# Fitting a minibinder to a UspA family protein

The surface covered by this minibinder lay mostly along two helices of a nucleotide-binding universal stress protein of the UspA family, from Actinomycetes. It was a hydrophobic patch with charged edges and neighboring loops. All structures and binding outcomes described here were computed, and none came from an assay.

Target sequence: MATRVVVATDGSLESLEAARALPGLLDAAHVEEVLVVAVLSPTAAVPFRDEIGSAGRPSPGPDPTSPSYRQEAESAVAVVAAALEGWAARVRTQVRSGSAAAEIVEAAEEFRGDLIVLASGSKGLTKTVLLGSTALRVQHSAPCSVLVWRPTRT

Starting binder: MKKETVKEIKKILIKQAKAVIEDLEKGKKVRFWKDEEIMKKFNDRPRRLVKALINFMIFQLKKAPNPEEAKKVLEELIELFEEILSR

In silico complex, binder last:
């Protein structure tokens, strides 16, 4: 069986943990390729601290397409991909722009993904920006199975 | 990747994290340029990975509400990165 897996990351530590959990959930022999996706979304963005510790003044949030947001997304997909290299035979990364749920679904369609993996998010198990409306919207429209990863209890 | 290289990358990450925390405590801009000179010790592939790890760490630290939470994030990130670097 040759499974094509989409791993979505919002740049959170929880999304990195989700990727690190995949070797315990999926057999690498059955995974053909992984696509790691991040979406630059102005509507989902938490205001990024502009030059931490600078003026400290309130300002309109940074342009979601600015280099700092893109640098964050690029670093996130690279780190998540690195966590999967050595386990999965092929790992690719992609940074997209737009609505998070729509772009994740479109990436899965274009990639011919068999599974989309989403993390629970950074603010605890009951609240995530990625998993609240994003997870429901992805599940509603996804062309394939969706796995919503939650941290295991110790 | 060799154990000696992992140790050096870990030292660089710790140094960068501490420098970021110090800058945050002083209200200064985060700086990366000293680390680029150190990264020249590495071949292209390890260098790209180290740069991605440093950037990821810095972005997580910028989200921290205070220096004490930033230090907790540092400890967690170093453990995660050590595992990634061991593959």
């Amino acid at each position: 069986m040759a499974t094509r897996v989409v791993v979505a990351t919002d740049g959170s530590l929880e999304s990195l943990e989700a990727a690190r959990a995949l070797p315990g959930l999926l057999d690498a022999a059955h995974v053909e390729e992984v696509l790691v996706v991040a979406v630059l979304s102005p509507t989902a963005a938490v205001p990024f601290r502009d030059e931490i510790g600078s003026a400290g003044r309130p300002s309109p949030g940074p342009d979601p397409t600015s280099p700092s947001y893109r640098q964050e997304a690029e670093s996130a997909v690279a780190v998540v991909a690195a966590a999967l290299e050595g386990w999965a035979a092929r790992v690719r990364t992609q940074v997209r722009s737009g609505s998070a749920a729509a772009e994740i679904v479109e990436a899965a369609e274009e990639f011919r993904g068999d599974l989309i993996v989403l993390a629970s998010g950074s603010k605890g198990l009951t609240k995530t920006v990625l998993l609240g409306s994003t997870a429901l919207r992805v599940q509603h429209s996804a062309p394939c199975s969706v796995l919503v990863w939650r941290p295991t209890r110790t | 990747m060799k154990k000696e290289t992992v140790k050096e990358i870990k030292k660089i990450l710790i140094k960068q994290a501490k420098a970021v925390i110090e800058d945050l405590e002083k209200g200064k801009k985060v700086r990366f340029w000293k680390d680029e000179e150190i990264m020249k010790k590495f071949n292209d592939r390890p260098r790209r990975l180290v740069k991605a790890l440093i950037n990821f760490m810095i972005f997580q630290l910028k989200k921290a509400p205070n220096p004490e939470e930033a230090k907790k994030v540092l400890e967690e990130l170093i453990e995660l990165f050590e595992e990634i670097l061991s593959r």

The binder's third and fourth helices faced this surface, with its Phe56 against the target's Leu13, Leu16, Ala76 and Val79. At the edges, binder Arg45, Lys63 and Glu83 formed salt bridges with target Glu85, Glu72 and Arg20, respectively. Every change below was made in the binder, starting from the running best.

## The Arg20 edge and the central helix

With the starting design as the baseline, glutamate 83 to lysine left predicted affinity about level. This fourth-helix residue lost its salt bridge to target Arg20 and now lay against it, positive beside positive. A new bridge from binder Glu76 to target Lys123 may have compensated.

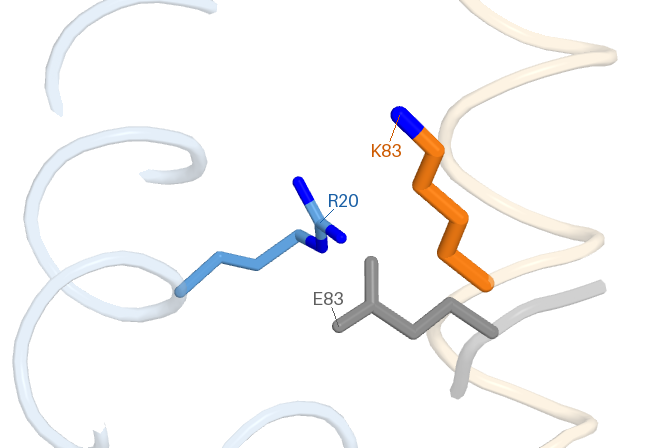
Glutamate 83 to lysine near target Arg20, with the old side chain gray, the new one orange and target residues blue. Throughout, dashed lines are the polar contacts of just the one model drawn; a bond that most other predictions lack is treated as absent in the text.

When lysine 28 to phenylalanine, phenylalanine 56 to isoleucine and phenylalanine 59 to valine were combined, the modelled interaction was severely undermined. The mutant could not be placed reliably on the target. Binder Lys28, in a loop, had made no lasting contact, whereas Phe56 had covered the patch and Phe59 had met target Gln71 and Glu72. Losing both rings was the likeliest cause, though neither change was isolated.

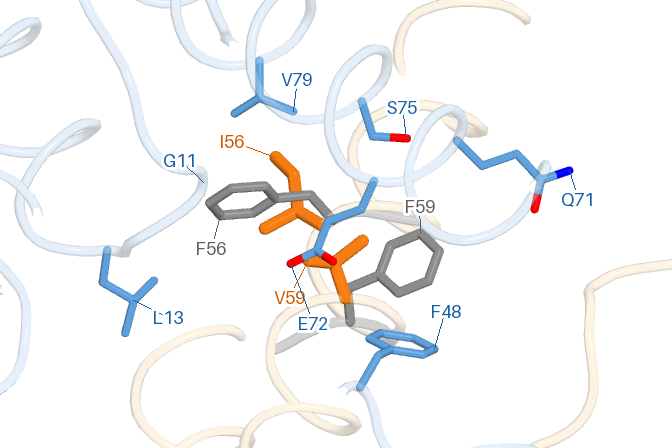
Phenylalanine 56 to isoleucine and phenylalanine 59 to valine, laid onto the earlier pose near target Leu13, Gln71, Glu72 and Val79.

The mutant with leucine 53 to alanine, lysine 62 to arginine and glutamate 83 to glutamine looked like a wash in the predictions. Binder Ala53 kept only a trace of leucine's contact with target Val79, Arg62 newly brushed target Phe48 and Pro67, and Gln83 hydrogen-bonded to target Arg20. The pose shifted, trading other contacts. Again, the bridge from position 83 seemed dispensable.

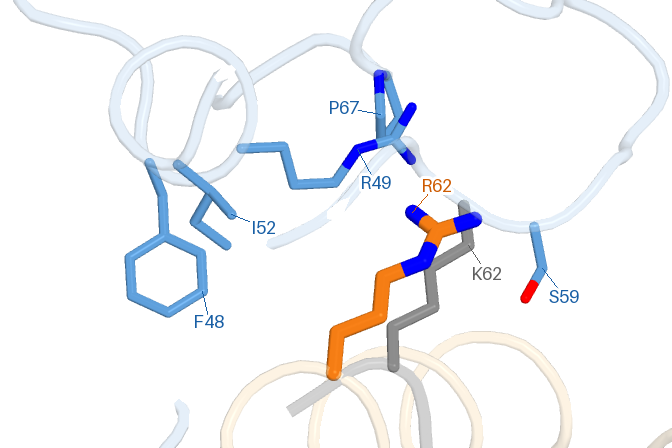
Lysine 62 to arginine near target Phe48, Arg49, Ser59 and Pro67.

Given lysine 29 to asparagine and leucine 77 to isoleucine, the running best was roughly matched as a predicted binder. Loop position 29 stayed clear of the target, and Ile77 preserved leucine's hydrophobic contact with target Leu13.

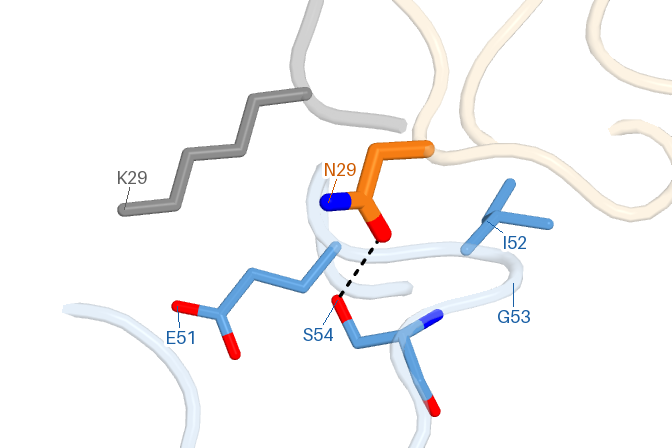
Lysine 29 to asparagine near target Glu51, Ile52, Gly53 and Ser54, with the old binder laid onto the new pose.

Relative to the running best, alanine 52 to glycine lowered predicted affinity. The alanine had grazed target Ser75, Ala78 and Val79, and glycine lost Ala78. So small a loss hardly explained the result, but glycine's flexibility may have weakened the binder's third helix.

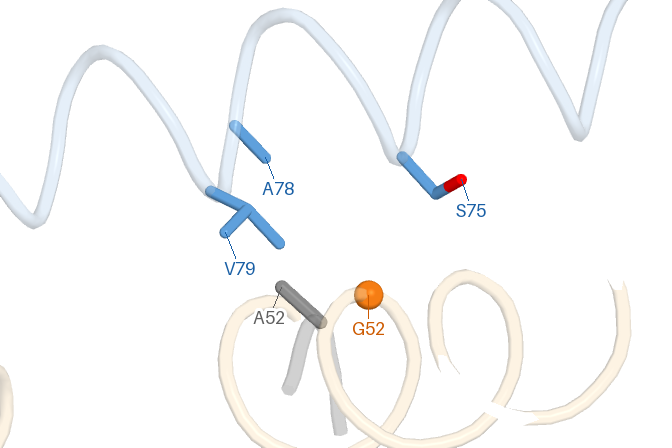
Alanine 52 to glycine opposite target Ser75, Ala78 and Val79.

## Around the target's Gly11 and Leu13

Due to glutamate 76 to valine, the computed interaction was reinforced. The glutamate, on the fourth helix, had sat near the like charge of target Glu17, whereas valine rested against target Leu13. The pose shifted, and binder Arg87 gained a hydrogen bond to the backbone of target Glu85. Replacing repulsion with hydrophobic contact probably accounted for the gain. This mutant became the running best.

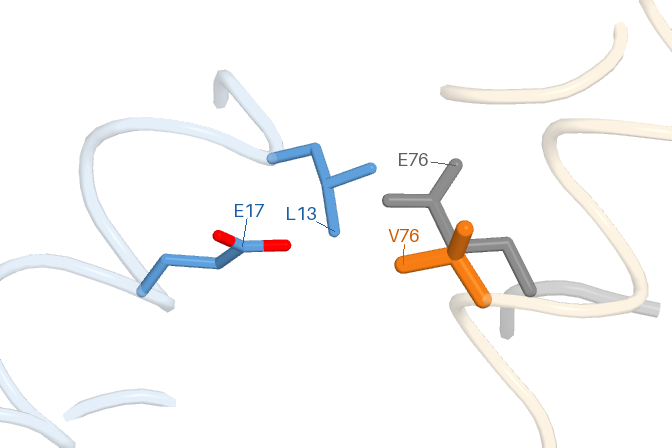
Glutamate 76 to valine beside target Leu13 and Glu17.

Phenylalanine 56 to tryptophan with phenylalanine 59 to histidine looked like a step backward for predicted binding. Binder Trp56 hydrogen-bonded to the backbone of target Gly11, and His59 to target Glu72. However, contact with target Ala76 and Gln71 vanished, the pose moved, and binder Lys63 lost its salt bridge. The larger ring may have fitted poorly, though histidine could also have been responsible.

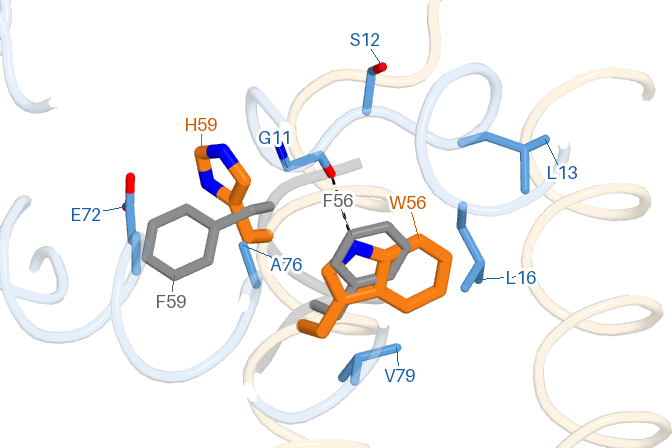
Phenylalanine 56 to tryptophan and phenylalanine 59 to histidine near target Gly11, Leu13, Leu16, Glu72 and Val79.

With phenylalanine 56 to tyrosine, leucine 77 to methionine and leucine 80 to alanine, the mutant was expected to equal the running best. Tyrosine kept phenylalanine's contacts and added hydrogen bonds to the backbone of target Gly11 and Ser12. Binder Met77 skimmed target Leu13, as leucine had, while Ala80 kept target Arg20 but lost Leu16. Gains and losses may have cancelled.

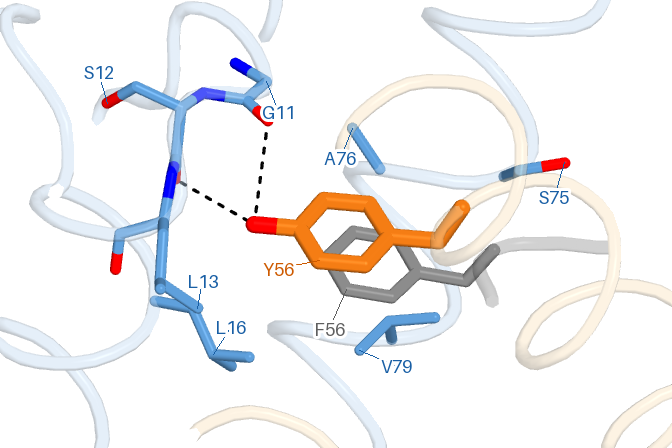
Phenylalanine 56 to tyrosine among target Gly11, Ser12, Leu16, Ala76 and Val79.

Glutamine 60 to arginine kept computed affinity near baseline. The glutamine, on the third helix, had hydrogen-bonded to the backbone of target Gly11 and Leu13. Arginine retained the first bond and exchanged the second for a salt bridge with target Glu72, apparently an even trade.

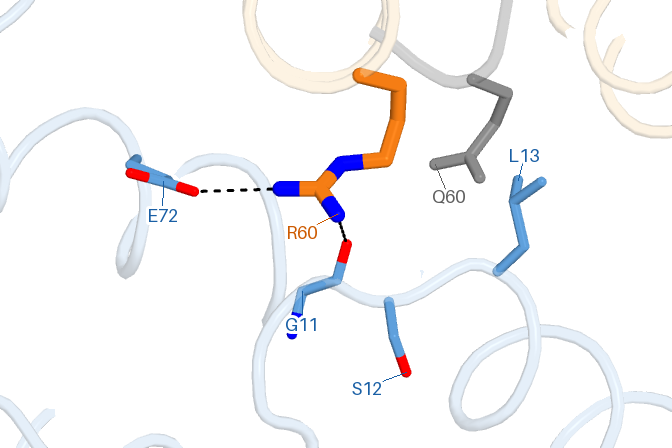
Glutamine 60 to arginine near target Gly11, Leu13 and Glu72.

## The target helix from Glu72 to Glu85

After alanine 52 to glutamine, the modelled interaction was essentially undisturbed. The longer side chain made fuller contact with target Ser75 and Ala78, while binder Arg87 lost its hydrogen bond. Alanine and glutamine both suit helices, consistent with a backbone explanation for the glycine result.

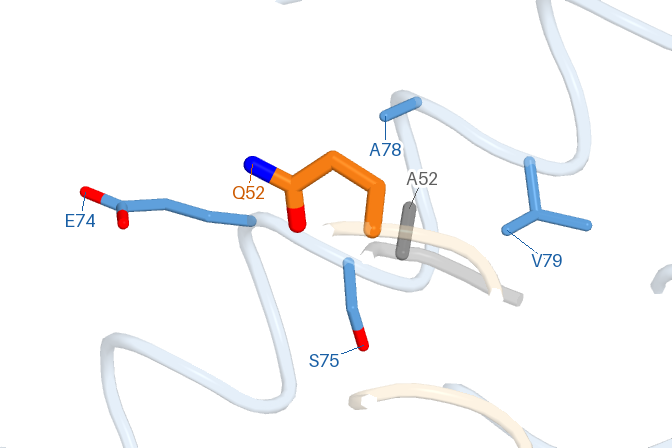
Alanine 52 to glutamine near target Ser75 and Ala78.

The mutant carrying lysine 29 to valine, leucine 77 to asparagine and isoleucine 84 to leucine looked like a large step backward in predicted binding. Binder position 29 still made no lasting contact, and Asn77 still grazed target Leu13. Ile84, late in the fourth helix, had covered target Ala82 and Ala83, but leucine held only Ala82. The pose shifted, and binder Leu80 left target Arg20. Either the altered shape at 84 or the polarity at 77 could have contributed.

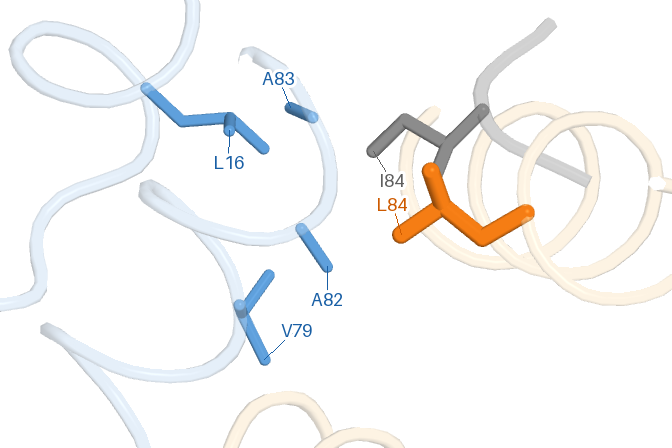
Isoleucine 84 to leucine near target Ala82 and Ala83.

Isoleucine 84 to valine alone left the running best as the better predicted binder. Valine reached the same two target alanines, so the contacts did not explain the drop. With one carbon fewer, it may have filled the space less snugly.

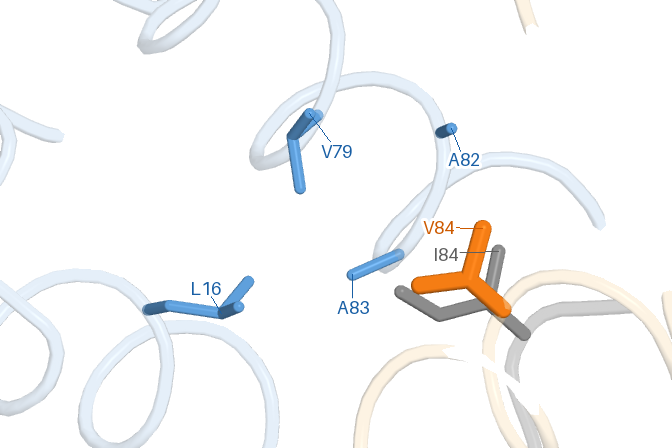
Isoleucine 84 to valine near target Leu16, Val79, Ala82 and Ala83.

Together, leucine 53 to methionine, lysine 63 to arginine and alanine 70 to methionine raised predicted affinity. The changed residues offered little explanation: Met53 had less contact with target Val79, Arg63 gave up the bridge to target Glu72 and merely grazed Gly11, and position 70 stayed off the target. Elsewhere, binder Leu49 met target Ala82 and binder Asn55 hydrogen-bonded to target Ser75, suggesting a better-seated third helix. All three changes entered the running best.

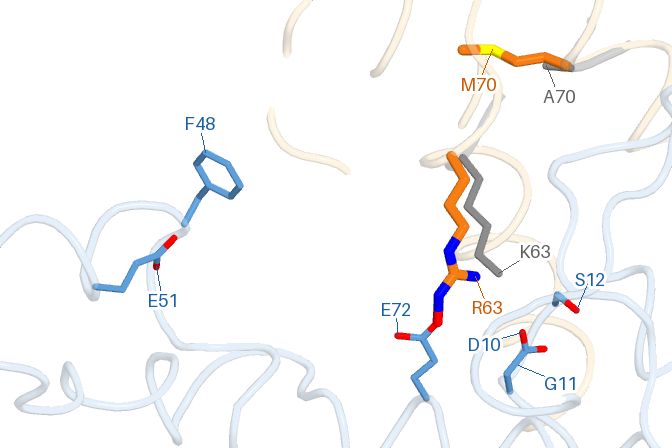
Lysine 63 to arginine and alanine 70 to methionine, shown with target Asp10, Gly11, Ser12 and Glu72.

Due to leucine 80 to asparagine and isoleucine 84 to glutamine, the computed interaction was greatly weakened. Binder Asn80 formed hydrogen bonds with target Arg20 but lost target Leu16, and Gln84 lost target Ala82. The pose shifted, breaking binder Asn55's hydrogen bond. Polar amides probably suited this hydrophobic surface poorly. Since a mutant with Ala80 had held level, losing the Leu16 contact alone seemed an insufficient explanation.

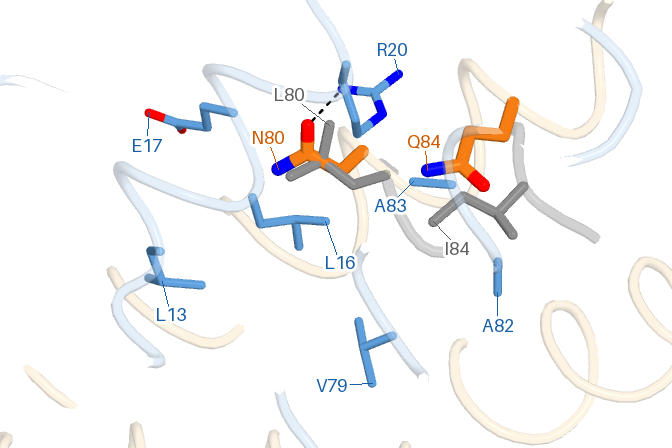
Leucine 80 to asparagine and isoleucine 84 to glutamine facing target Leu16, Arg20, Ala82 and Ala83.

## The loops and the rim

Glutamine 60 to valine with arginine 87 to glutamine looked like an improvement in predicted binding. Both positions gave up hydrogen bonds to the target's backbone: Val60 only skimmed target Gly11, Ser12 and Leu13, and terminal Gln87 made no lasting contact. Meanwhile, binder Val73 reached target Leu13, and binder Lys29 formed a salt bridge with target Asp63. The smaller valine may have allowed closer seating, but neither change was tested alone. Both joined the running best.

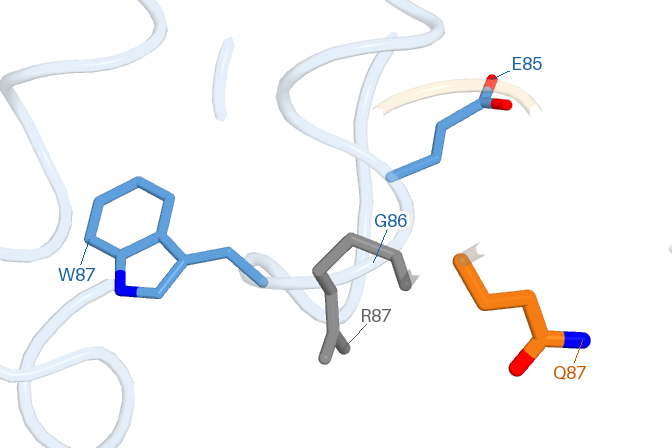
Arginine 87 to glutamine near target Glu85, Gly86 and Trp87.

With lysine 29 to glutamate and glutamate 69 to arginine, the running best was about matched as a predicted binder. Binder position 29 lost its bridge to target Asp63, while position 69, on the fourth helix, swapped a glancing contact with target Gly124 for one with target Glu14.

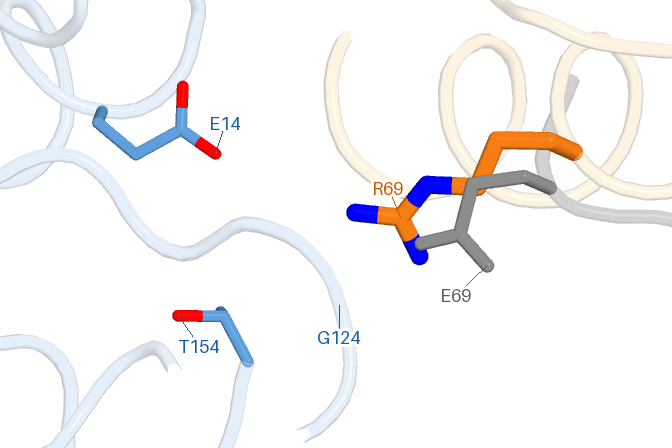
Glutamate 69 to arginine near target Glu14 and Gly124.

Against the same baseline, lysine 29 to phenylalanine left expected affinity much the same. The bridge to target Asp63 disappeared with nothing replacing it, suggesting that it had contributed little.

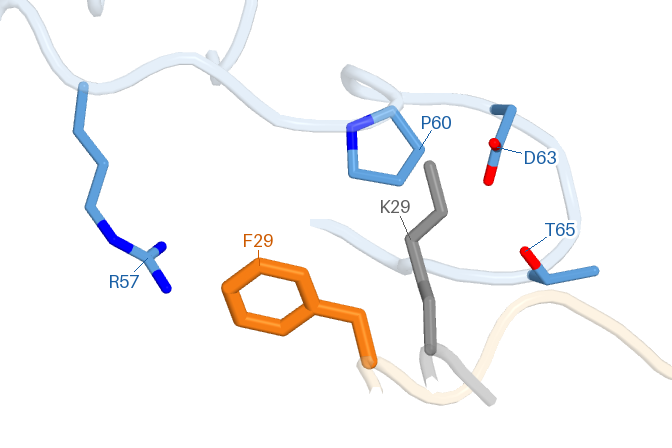
Lysine 29 to phenylalanine near target Arg57, Pro60, Asp63 and Thr65.

## The whole interface

The best design overall carried Met53, Val60, Arg63, Met70, Val76 and Gln87. It was predicted to bind far better than the start, with a confidently modelled interface.

Final binder: MKKETVKEIKKILIKQAKAVIEDLEKGKKVRFWKDEEIMKKFNDRPRRLVKAMINFMIFVLKRAPNPEEMKKVLEVLIELFEEILSQ

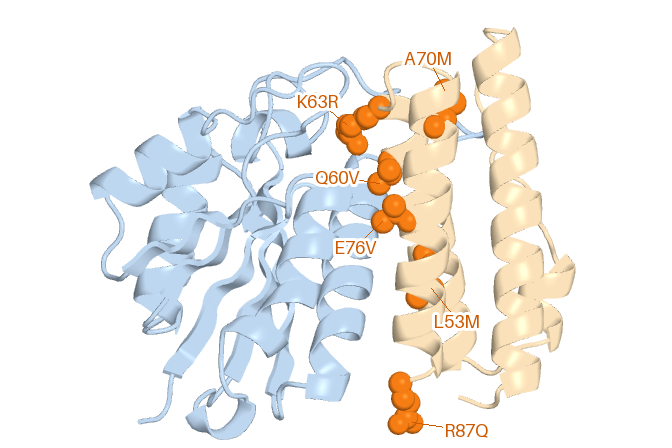
The final complex, with the target pale blue, the binder pale orange and side chains that differ from the start as orange spheres.

The predictions favored hydrophobic coverage of the target's Leu13, Leu16, Val79, Ala82 and Ala83. On the binder, that meant phenylalanine or perhaps tyrosine at 56, isoleucine at 84, and valine rather than an acid at 76, near target Glu17. Binder Phe59, Leu49, Val73, Leu80 and Phe81 added nonpolar contact, while position 52 took either of two helix-friendly residues. Salt bridges from binder positions 29 and 83 appeared optional, and the one from Arg45 went untested.

The predictions argued against glycine at 52, against replacing Ile84 even conservatively, and against the combinations that replaced both Phe56 and Phe59 or put polar residues at both 80 and 84. Extra hydrogen bonds did not make up for a poorer hydrophobic fit.